# Refining a Nanobody Against 1,4-Alpha-Glucan Branching Enzyme

The target is 1,4-alpha-glucan branching enzyme, possibly a single domain of it: MSDARTTTDHDEIRRWAEARGGHPAAVKATHKGGDAGILRIDFDDGEPDPGLERISWEDFFRKFDETAIAFLHQDKTADGKTSRFFKFVRREEG

The starting nanobody is: EVQLVESGGGLVQAGGSLRLSCVASGIIDDSTDMAWYRQPPGNERDWVATIFYGAIYYADSVKGRFTVSRDNAKNTLYLQMNSLEPEDTATYYCWDWDYRIWGQGTLVTVSS

Modelled complex:
Amino acid sequence: MSDARTTTDHDEIRRWAEARGGHPAAVKATHKGGDAGILRIDFDDGEPDPGLERISWEDFFRKFDETAIAFLHQDKTADGKTSRFFKFVRREEG
Amino acid sequence: EVQLVESGGGLVQAGGSLRLSCVASGIIDDSTDMAWYRQPPGNERDWVATIFYGAIYYADSVKGRFTVSRDNAKNTLYLQMNSLEPEDTATYYCWDWDYRIWGQGTLVTVSS
Repeated sequence: MSDARTTTDHDEIRRWAEARGGHPAAVKATHKGGDAGILRIDFDDGEPDPGLERISWEDFFRKFDETAIAFLHQDKTADGKTSRFFKFVRREEG
Repeated sequence: EVQLVESGGGLVQAGGSLRLSCVASGIIDDSTDMAWYRQPPGNERDWVATIFYGAIYYADSVKGRFTVSRDNAKNTLYLQMNSLEPEDTATYYCWDWDYRIWGQGTLVTVSS
């Protein structure tokens, strides 16, 4: 049914984003003093997300690991088109 | 498709308080990234606050005066606004980071 997958693998996340024109980003107002703040992926086209600023993958993954979150991503929509849906979730112990 | 509906705006005197509500049409939970933004007349939308897994972040301009809370059982995000100033006059918007959608907004006017 759903093609959504959850990962903590940095290369998987980077490849997913870059294949879709996505860039590592943070909510600008929360990006202070070496703290990347609230993480997002900012896509080159489509609807603009409010108040983002782009950051390096290095800073993105440092914060990602520090926060102990995982990346839930959908690769394809139900009709087979490339999906840009993602969500940050807590890492769960299985 | 998720929809967001804000309410609670109105005209209030400086120093007053208002509580805004944002009701989501879908299920929200602790993992749902949500935010409040505001758009002062003639200006761009400014970030006000974000909630994610109980962590709450505020813009410096509202810290100590505004409080965000969320009631997942009611699918509702709240913004309690105290010690309101004329500079707080704006249309306040609820934003869902997961689905990247806005509510329609609720107008807050703070008179001196």

Residues are numbered sequentially along each chain, not by an antibody scheme. Nothing here is measured in a laboratory: both the structures and the effects of replacements are computed predictions.

The site spans target strands carrying V27, R40, I69 and F86 to R90, the helical A29 and T30, and loops bearing K32, I38, D49, P50 and F85. The binder's CDR2 lies against target I38 and F88 to R90, while CDR3 reaches R40, D49 and K87. In the binder's framework, W47 rests on target A29 and T30, Y37 and W102 meet target P50, and D60 pairs with target K32.

Each variant is built on, and compared with, the current lead, initially the starting nanobody. Replacements are always in the binder.

## 1. S31Q + W97E + D98Q

S31 in CDR1 hydrogen-bonds to target K87, which also forms a salt bridge with D98 in CDR3. W97 lies against target V27, R40, P50 and L52, and its backbone hydrogen-bonds to R40. Given these replacements, the variant is expected to bind far more weakly than the current lead.

No reliable complex emerges. Losing a large ring and an ion pair together could explain this, but their effects cannot be separated.

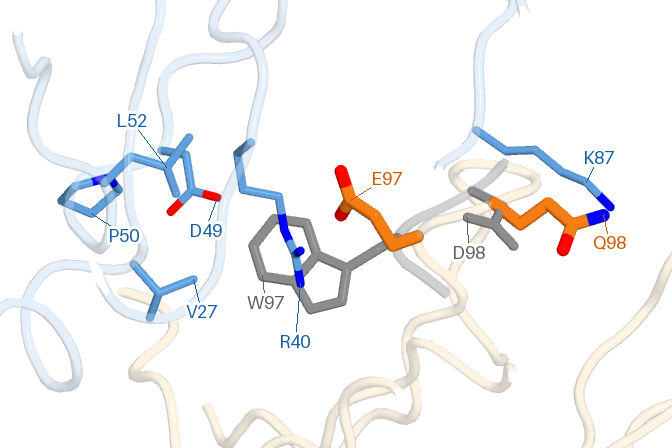
W97E and D98Q near target V27, R40, P50 and K87, with old side chains gray, new ones orange and target residues blue. Throughout, dashed lines are the polar contacts of just the one model drawn; the text follows the consensus of the predictions, so the two can differ.

## 2. D33A + G54N

D33 in CDR1 forms a salt bridge with target R40, while G54 in CDR2 has no stable partner. The predicted result for binding is a gain, and this variant becomes the current lead.

A33 gives up the bridge, and N54 hydrogen-bonds to target R90. Binder W95 gains contact with target D49, while binder T50 leaves target I38. The new bond may help, or the aspartate may have been a burden despite its pairing.

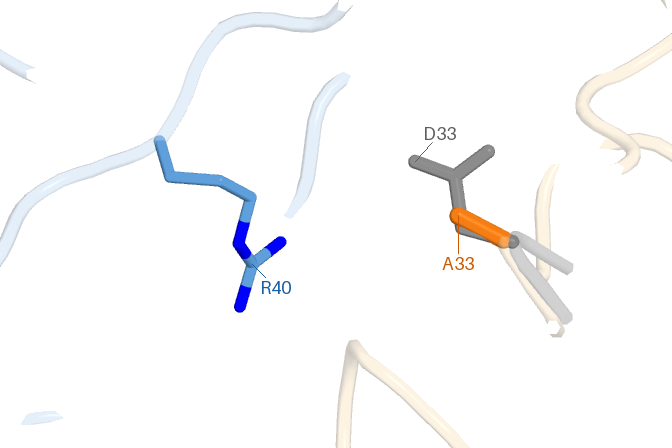
D33A beside target R40.

## 3. Y99H

Y99 in CDR3 rests against target F85. The computed reading is probably no real difference in affinity, so the lead keeps tyrosine.

H99 finds no lasting contact, which suggests that the ring's contact with F85 contributes little.

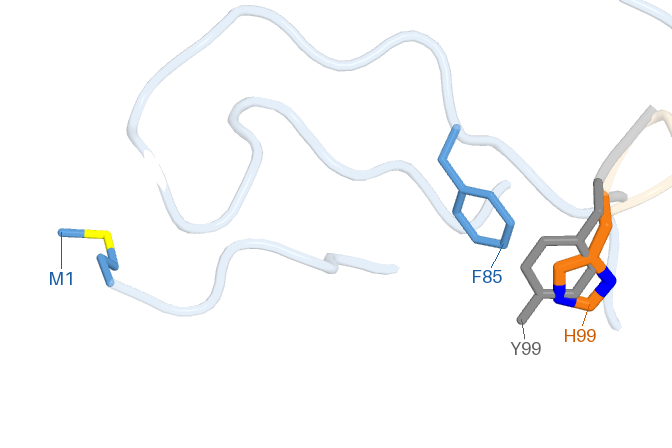
Y99H with target M1 and F85.

## 4. Y57F + W95L

Y57 in CDR2 touches target T30 and I38, and W95 in CDR3 covers target D49 and P50. The predicted verdict is detrimental.

F57 moves to target G37 and I38, while L95 loses its hold. Binder W97 and W102 also leave target P50. Leucine may be too small to support this cluster, though the missing hydroxyl at 57 could also matter.

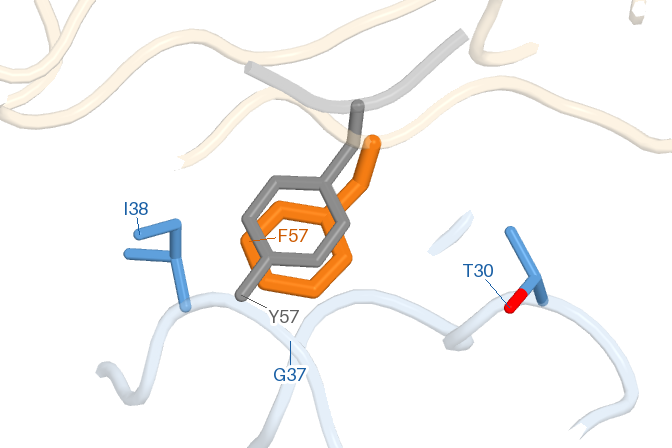
Y57F with target T30, G37 and I38.

## 5. A33Q + N54D + Y57E

A33 has no stable partner, N54 hydrogen-bonds to target R90, and Y57 lies on target T30 and I38. With these replacements, the variant is expected to surpass the current lead, and it takes over.

D54 turns the hydrogen bond into a salt bridge. Q33 grazes target I38 and F88, and E57 makes no regular contact. Binder T50 returns to target I38, and binder F52 reaches target V89. Matching a carboxylate to the arginine is a plausible benefit, but it is not isolated.

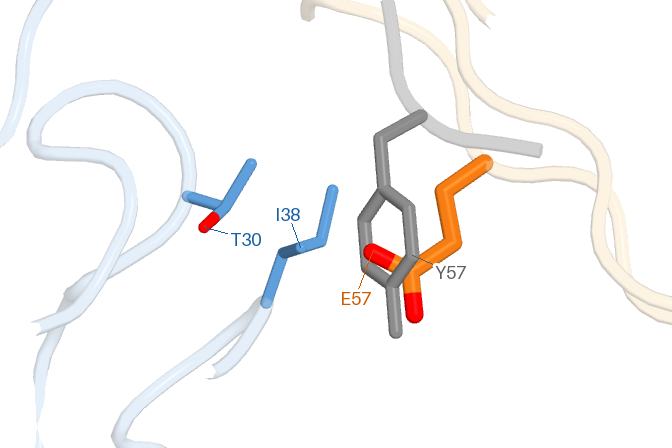
Y57E with target T30 and I38.

## 6. Y53R

Y53 in CDR2 lies along target V89 and R90 and hydrogen-bonds to the R90 backbone. For binding, the prediction is a large loss relative to the lead.

The variant has no dependable docked position. Arginine removes the flat ring and brings positive charge toward target R90, and either could disrupt this edge of the interface.

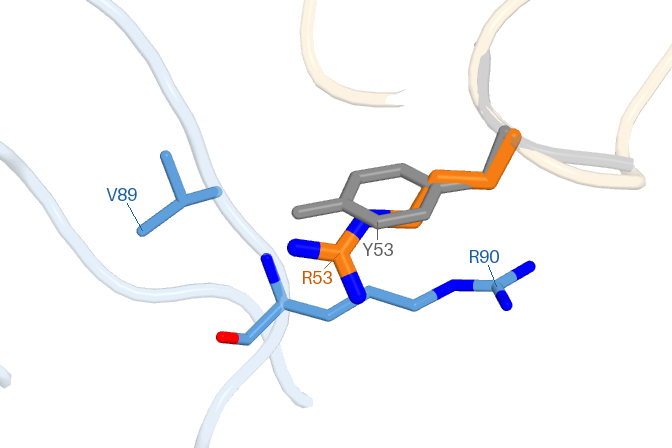
Y53R laid onto the earlier design's pose, with target V89 and R90.

## 7. F52Y + D54N + W97F

F52 in CDR2 nestles against target I69, F88 and V89, and D54 pairs with target R90. W97 touches target V27, R40, D49 and P50. The modelled reading is probably a steep drop in affinity.

The binding mode is uncertain. A hydroxyl at 52 may suit its nonpolar surroundings poorly, and N54 cannot form a salt bridge, but this variant alone singles out no cause.

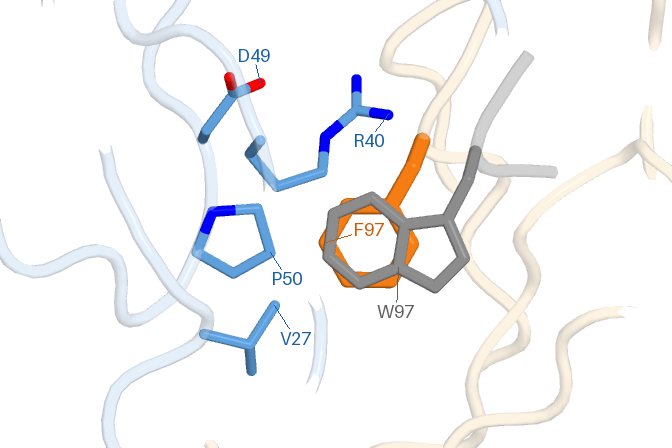
W97F with target V27, R40, D49 and P50.

## 8. S31T + T50A

S31 hydrogen-bonds to target K87, and T50 in CDR2 leans on target I38. The computed verdict is strongly detrimental.

T31 keeps the bond, but A50 only brushes I38, and binder F52 loses target V89. New hydrogen bonds from binder Q33 to target R40 and the L39 backbone do not compensate. The added methyl at 31 or the lost hydroxyl at 50 may matter; the modest contact changes leave so large a drop unexplained.

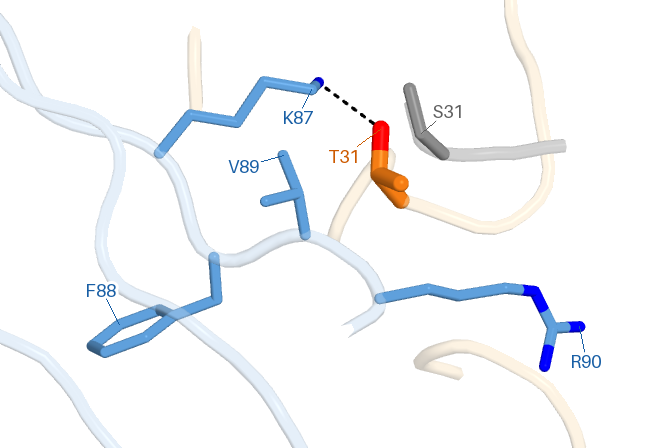
S31T with target K87, F88, V89 and R90.

## 9. W97F

W97 spans target V27, R40, D49 and P50, with a backbone hydrogen bond to R40. Given phenylalanine here, the variant is expected to outbind the current lead, which it replaces.

F97 retains V27, R40 and the backbone bond while releasing D49 and P50. The smaller ring may fit more comfortably, so fewer contacts need not be a disadvantage. The loss in variant 7 now points toward F52Y, D54N or the combination.

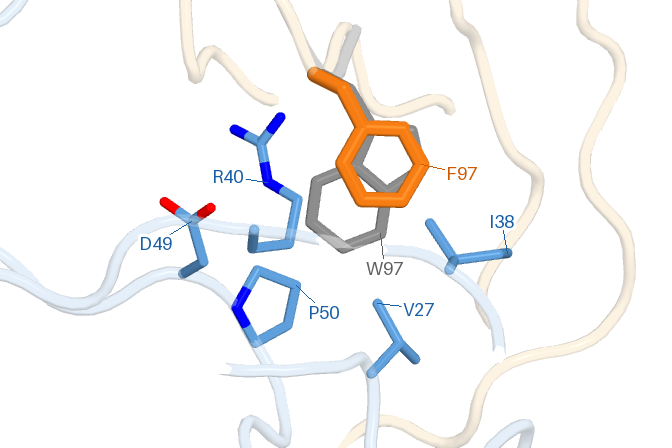
W97F with target V27, I38, R40, D49 and P50.

## 10. T50G + R100Q

T50 contacts target I38. R100 in CDR3 forms a salt bridge with target D49 and hydrogen-bonds to the target E47 backbone, although it sits near the like-charged target R40. The predicted result is a major loss of binding.

No convincing complex forms in the model. Glutamine lacks the charge to pair with D49, and glycine may loosen CDR2; either could be responsible.

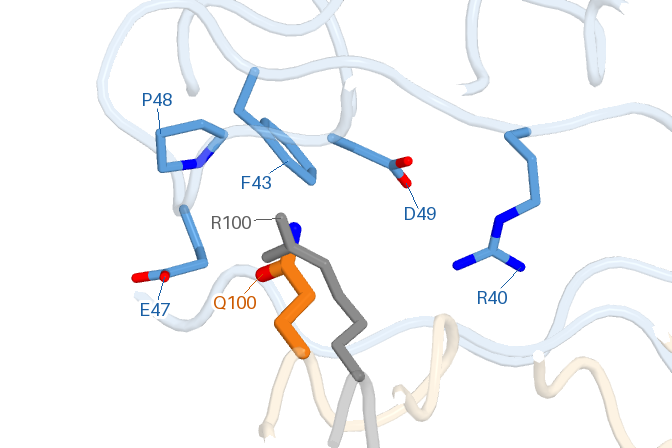
R100Q with target R40, F43, E47 and D49.

## 11. F52S + F97Y

F52 sits against target I69, F88 and V89, and F97 against target V27 and R40. The computed reading is probably much lower affinity.

S52 touches only target I38, while Y97 keeps its predecessor's contacts and adds target L52. Binder S31 and Y53 lose their hydrogen bonds to the target. Uncovering the nonpolar patch at 52 seems the likelier cause, though the new hydroxyl at 97 may contribute.

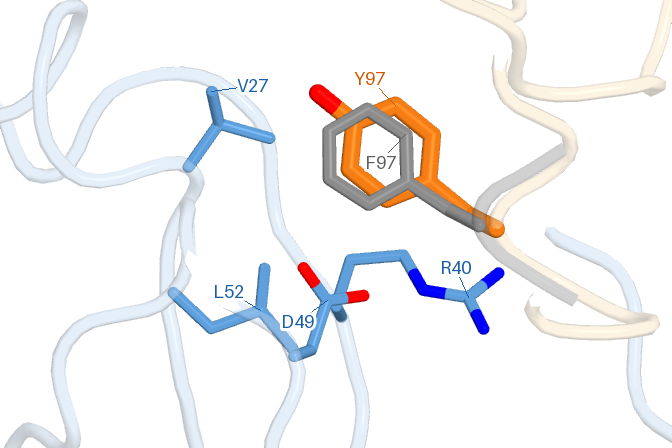
F97Y, with the old binder laid onto the new pose, near target V27, R40, D49 and L52.

## 12. Y53R + R100K

Y53 contacts target V89 and R90, and R100 pairs with target D49. The predicted verdict is severely detrimental.

The variant cannot be placed with confidence. Lysine preserves the charge at 100, but Y53R alone caused a similar collapse, so little can be concluded about lysine.

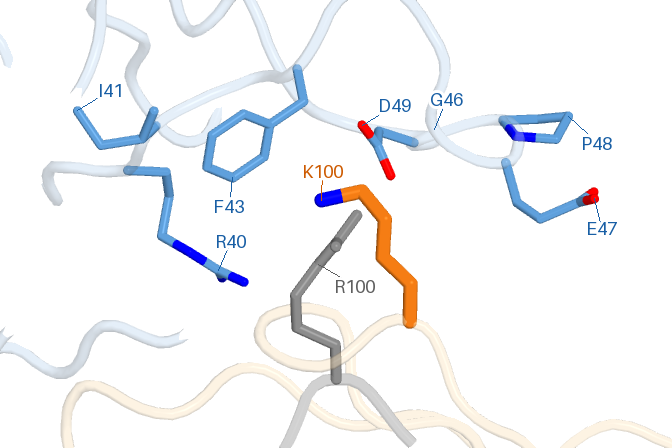
R100K with target R40, F43, E47 and D49.

## 13. F52G + F97L

F52 covers target I69, F88 and V89, while F97 meets target V27 and R40. Given these replacements, the variant is expected to fall far short of the lead in binding.

G52 has no stable contact, and L97 keeps R40 but loses V27. Binder D98 no longer bridges to target K87, and binder Y53 loses its bond to the target R90 backbone. The two rings may therefore help position their neighbors as well as cover the target.

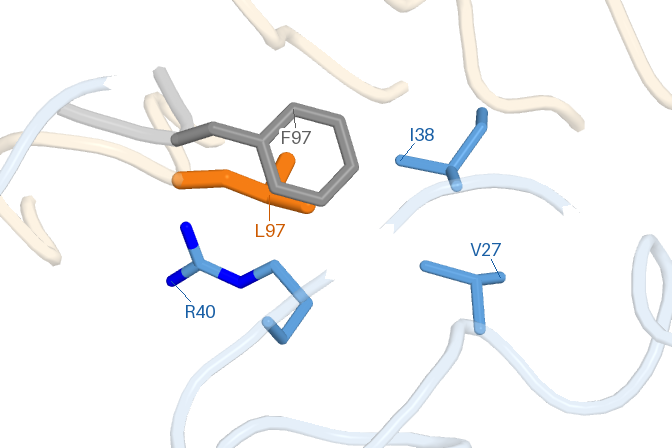
F97L with target V27, I38 and R40.

## 14. Y53M + F97R + R100N

Y53 lies on target V89 and R90, F97 on target V27 and R40, and R100 pairs with target D49. In modelled binding, the result is a large loss.

No trustworthy arrangement is found. Two rings and a salt bridge are removed at once, and arginine at 97 would probably face repulsion from target R40.

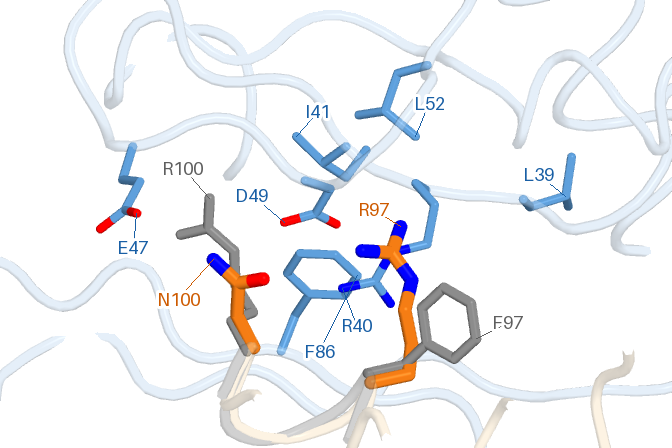
F97R and R100N laid onto the earlier design's pose, with target R40, E47, D49 and L52.

## 15. D54L + E57W + W95V

D54 pairs with target R90, E57 skims target T30 and I38, and W95 covers target D49 and P50. The prediction is probably a sharp fall in affinity.

W57 settles on I38, but L54 hardly reaches R90 and V95 disengages. Binder R100 also loses its bridge to target D49. As in variant 4, shrinking W95 accompanies lost contacts nearby, suggesting a supporting role, although the forfeited charge at 54 may matter too.

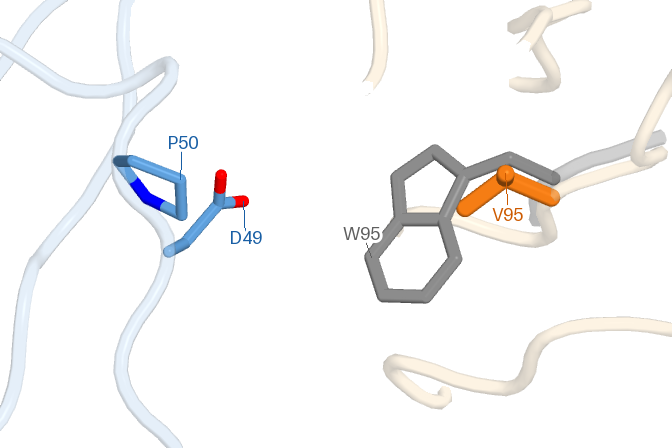
W95V with target D49 and P50.

## 16. D98L + Y99H + R100M

D98 and R100 form salt bridges with target K87 and D49 respectively, and Y99 touches target F85. The computed verdict is highly detrimental.

The complex is no longer well defined. Since Y99H was neutral alone, suspicion falls on replacing the two charged residues with nonpolar ones.

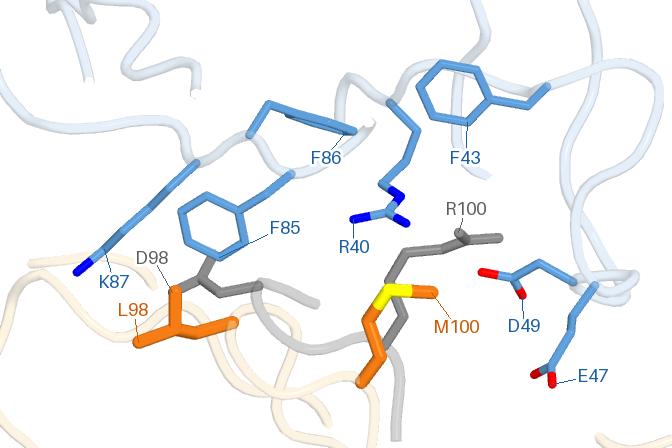
R100M and D98L with target R40, D49, F85 and K87.

## 17. T50S + Y99R

T50 leans on target I38, and Y99 on target F85. With this pair, the variant is expected to surpass the current lead in binding, and it is carried forward.

S50 only grazes I38, and R99 has no regular partner. Binder F97 now reaches target I38, and binder W47 reaches target V27. Serine may make room while keeping a hydroxyl, which alanine and glycine lack, but neither replacement is tested alone.

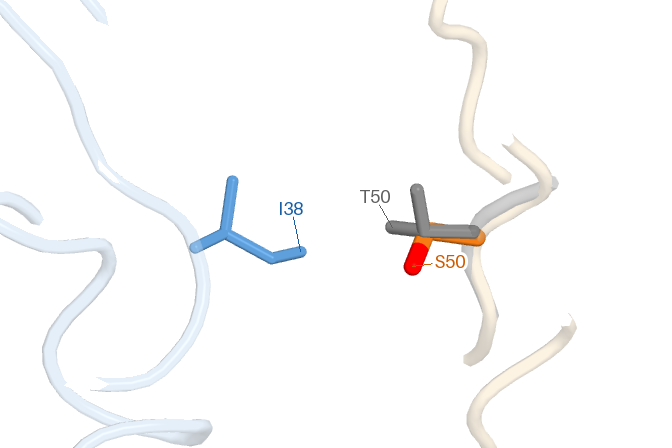
T50S beside target I38.

## 18. Q33G + Y53F + R100W

Q33 lightly touches target I38 and F88, Y53 hydrogen-bonds to the target R90 backbone, and R100 pairs with target D49. The predicted result for binding is a large loss.

The binder shifts. G33 just reaches I38, F53 spreads over target I69 and F88 to R90 without the hydrogen bond, and W100 touches D49 without a salt bridge. Binder D29 and D30 pair with target K87 and R90 respectively, but these new bridges apparently cannot replace the original polar anchors.

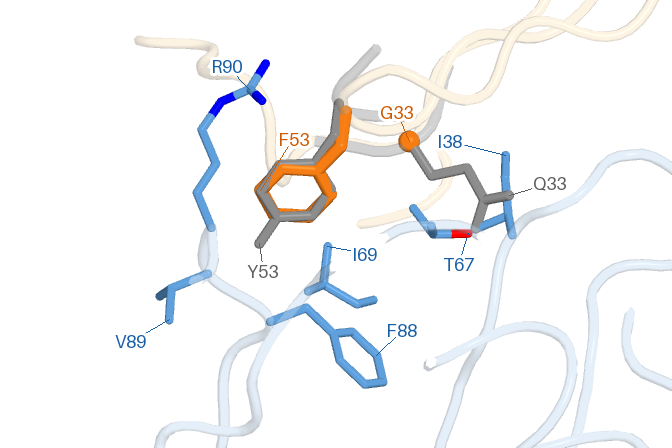
Y53F and Q33G, with the old binder laid onto the new pose, near target I38, I69, F88, V89 and R90.

## 19. Q33D

Q33 makes only glancing contact with target I38 and F88. The computed reading is probably a large loss of affinity, so glutamine stays.

No credible binding mode remains, even though the starting nanobody used this very aspartate to pair with target R40. The contacts do not explain the difference. A partly buried charge may be costlier now that the surrounding residues have changed.

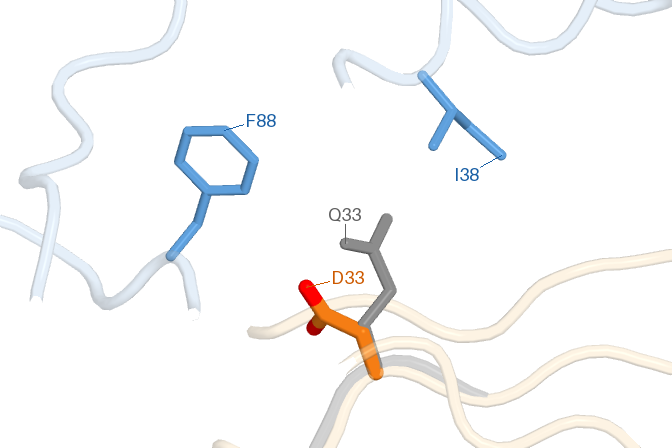
Q33D laid onto the earlier design's pose, with target I38 and F88.

## The final design

The best design overall is variant 17: EVQLVESGGGLVQAGGSLRLSCVASGIIDDSTQMAWYRQPPGNERDWVASIFYDAIEYADSVKGRFTVSRDNAKNTLYLQMNSLEPEDTATYYCWDFDRRIWGQGTLVTVSS

It carries D33Q + T50S + G54D + Y57E + W97F + Y99R. Its interface is confidently modelled, and it is predicted to bind far better than the starting nanobody.

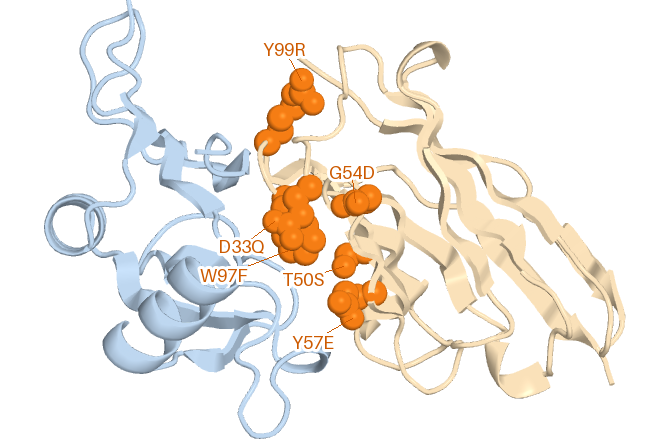
The whole final complex, with the target pale blue, the binder pale orange and side chains that differ from the start as orange spheres.

## What this target wants from a binder

The predictions favor an aromatic core. Binder F52 covers target I69, F88 and V89, Y53 lies along target V89 and R90, and W95 covers target D49 and P50. At 97, phenylalanine is preferred to tryptophan against target V27 and R40. The binder's framework residues Y37, W47 and W102 add packing but are never varied.

Around that core, the favored design matches charges: binder D54 with target R90, D98 with target K87, R100 with target D49, and the unvaried D60 with target K32. It also keeps serine at 31 to hydrogen-bond with target K87, a neutral residue at 33 and a small hydroxyl-bearing one at 50. Binder positions 57 and 99 appear able to do without their rings.

The clearest things to avoid are arginine at 53 and a return to aspartate at 33, each predicted to be very damaging alone. Shrinking F52 or W95, or removing the charge at 54, 98 or 100, also accompanies predicted losses, though always alongside other replacements.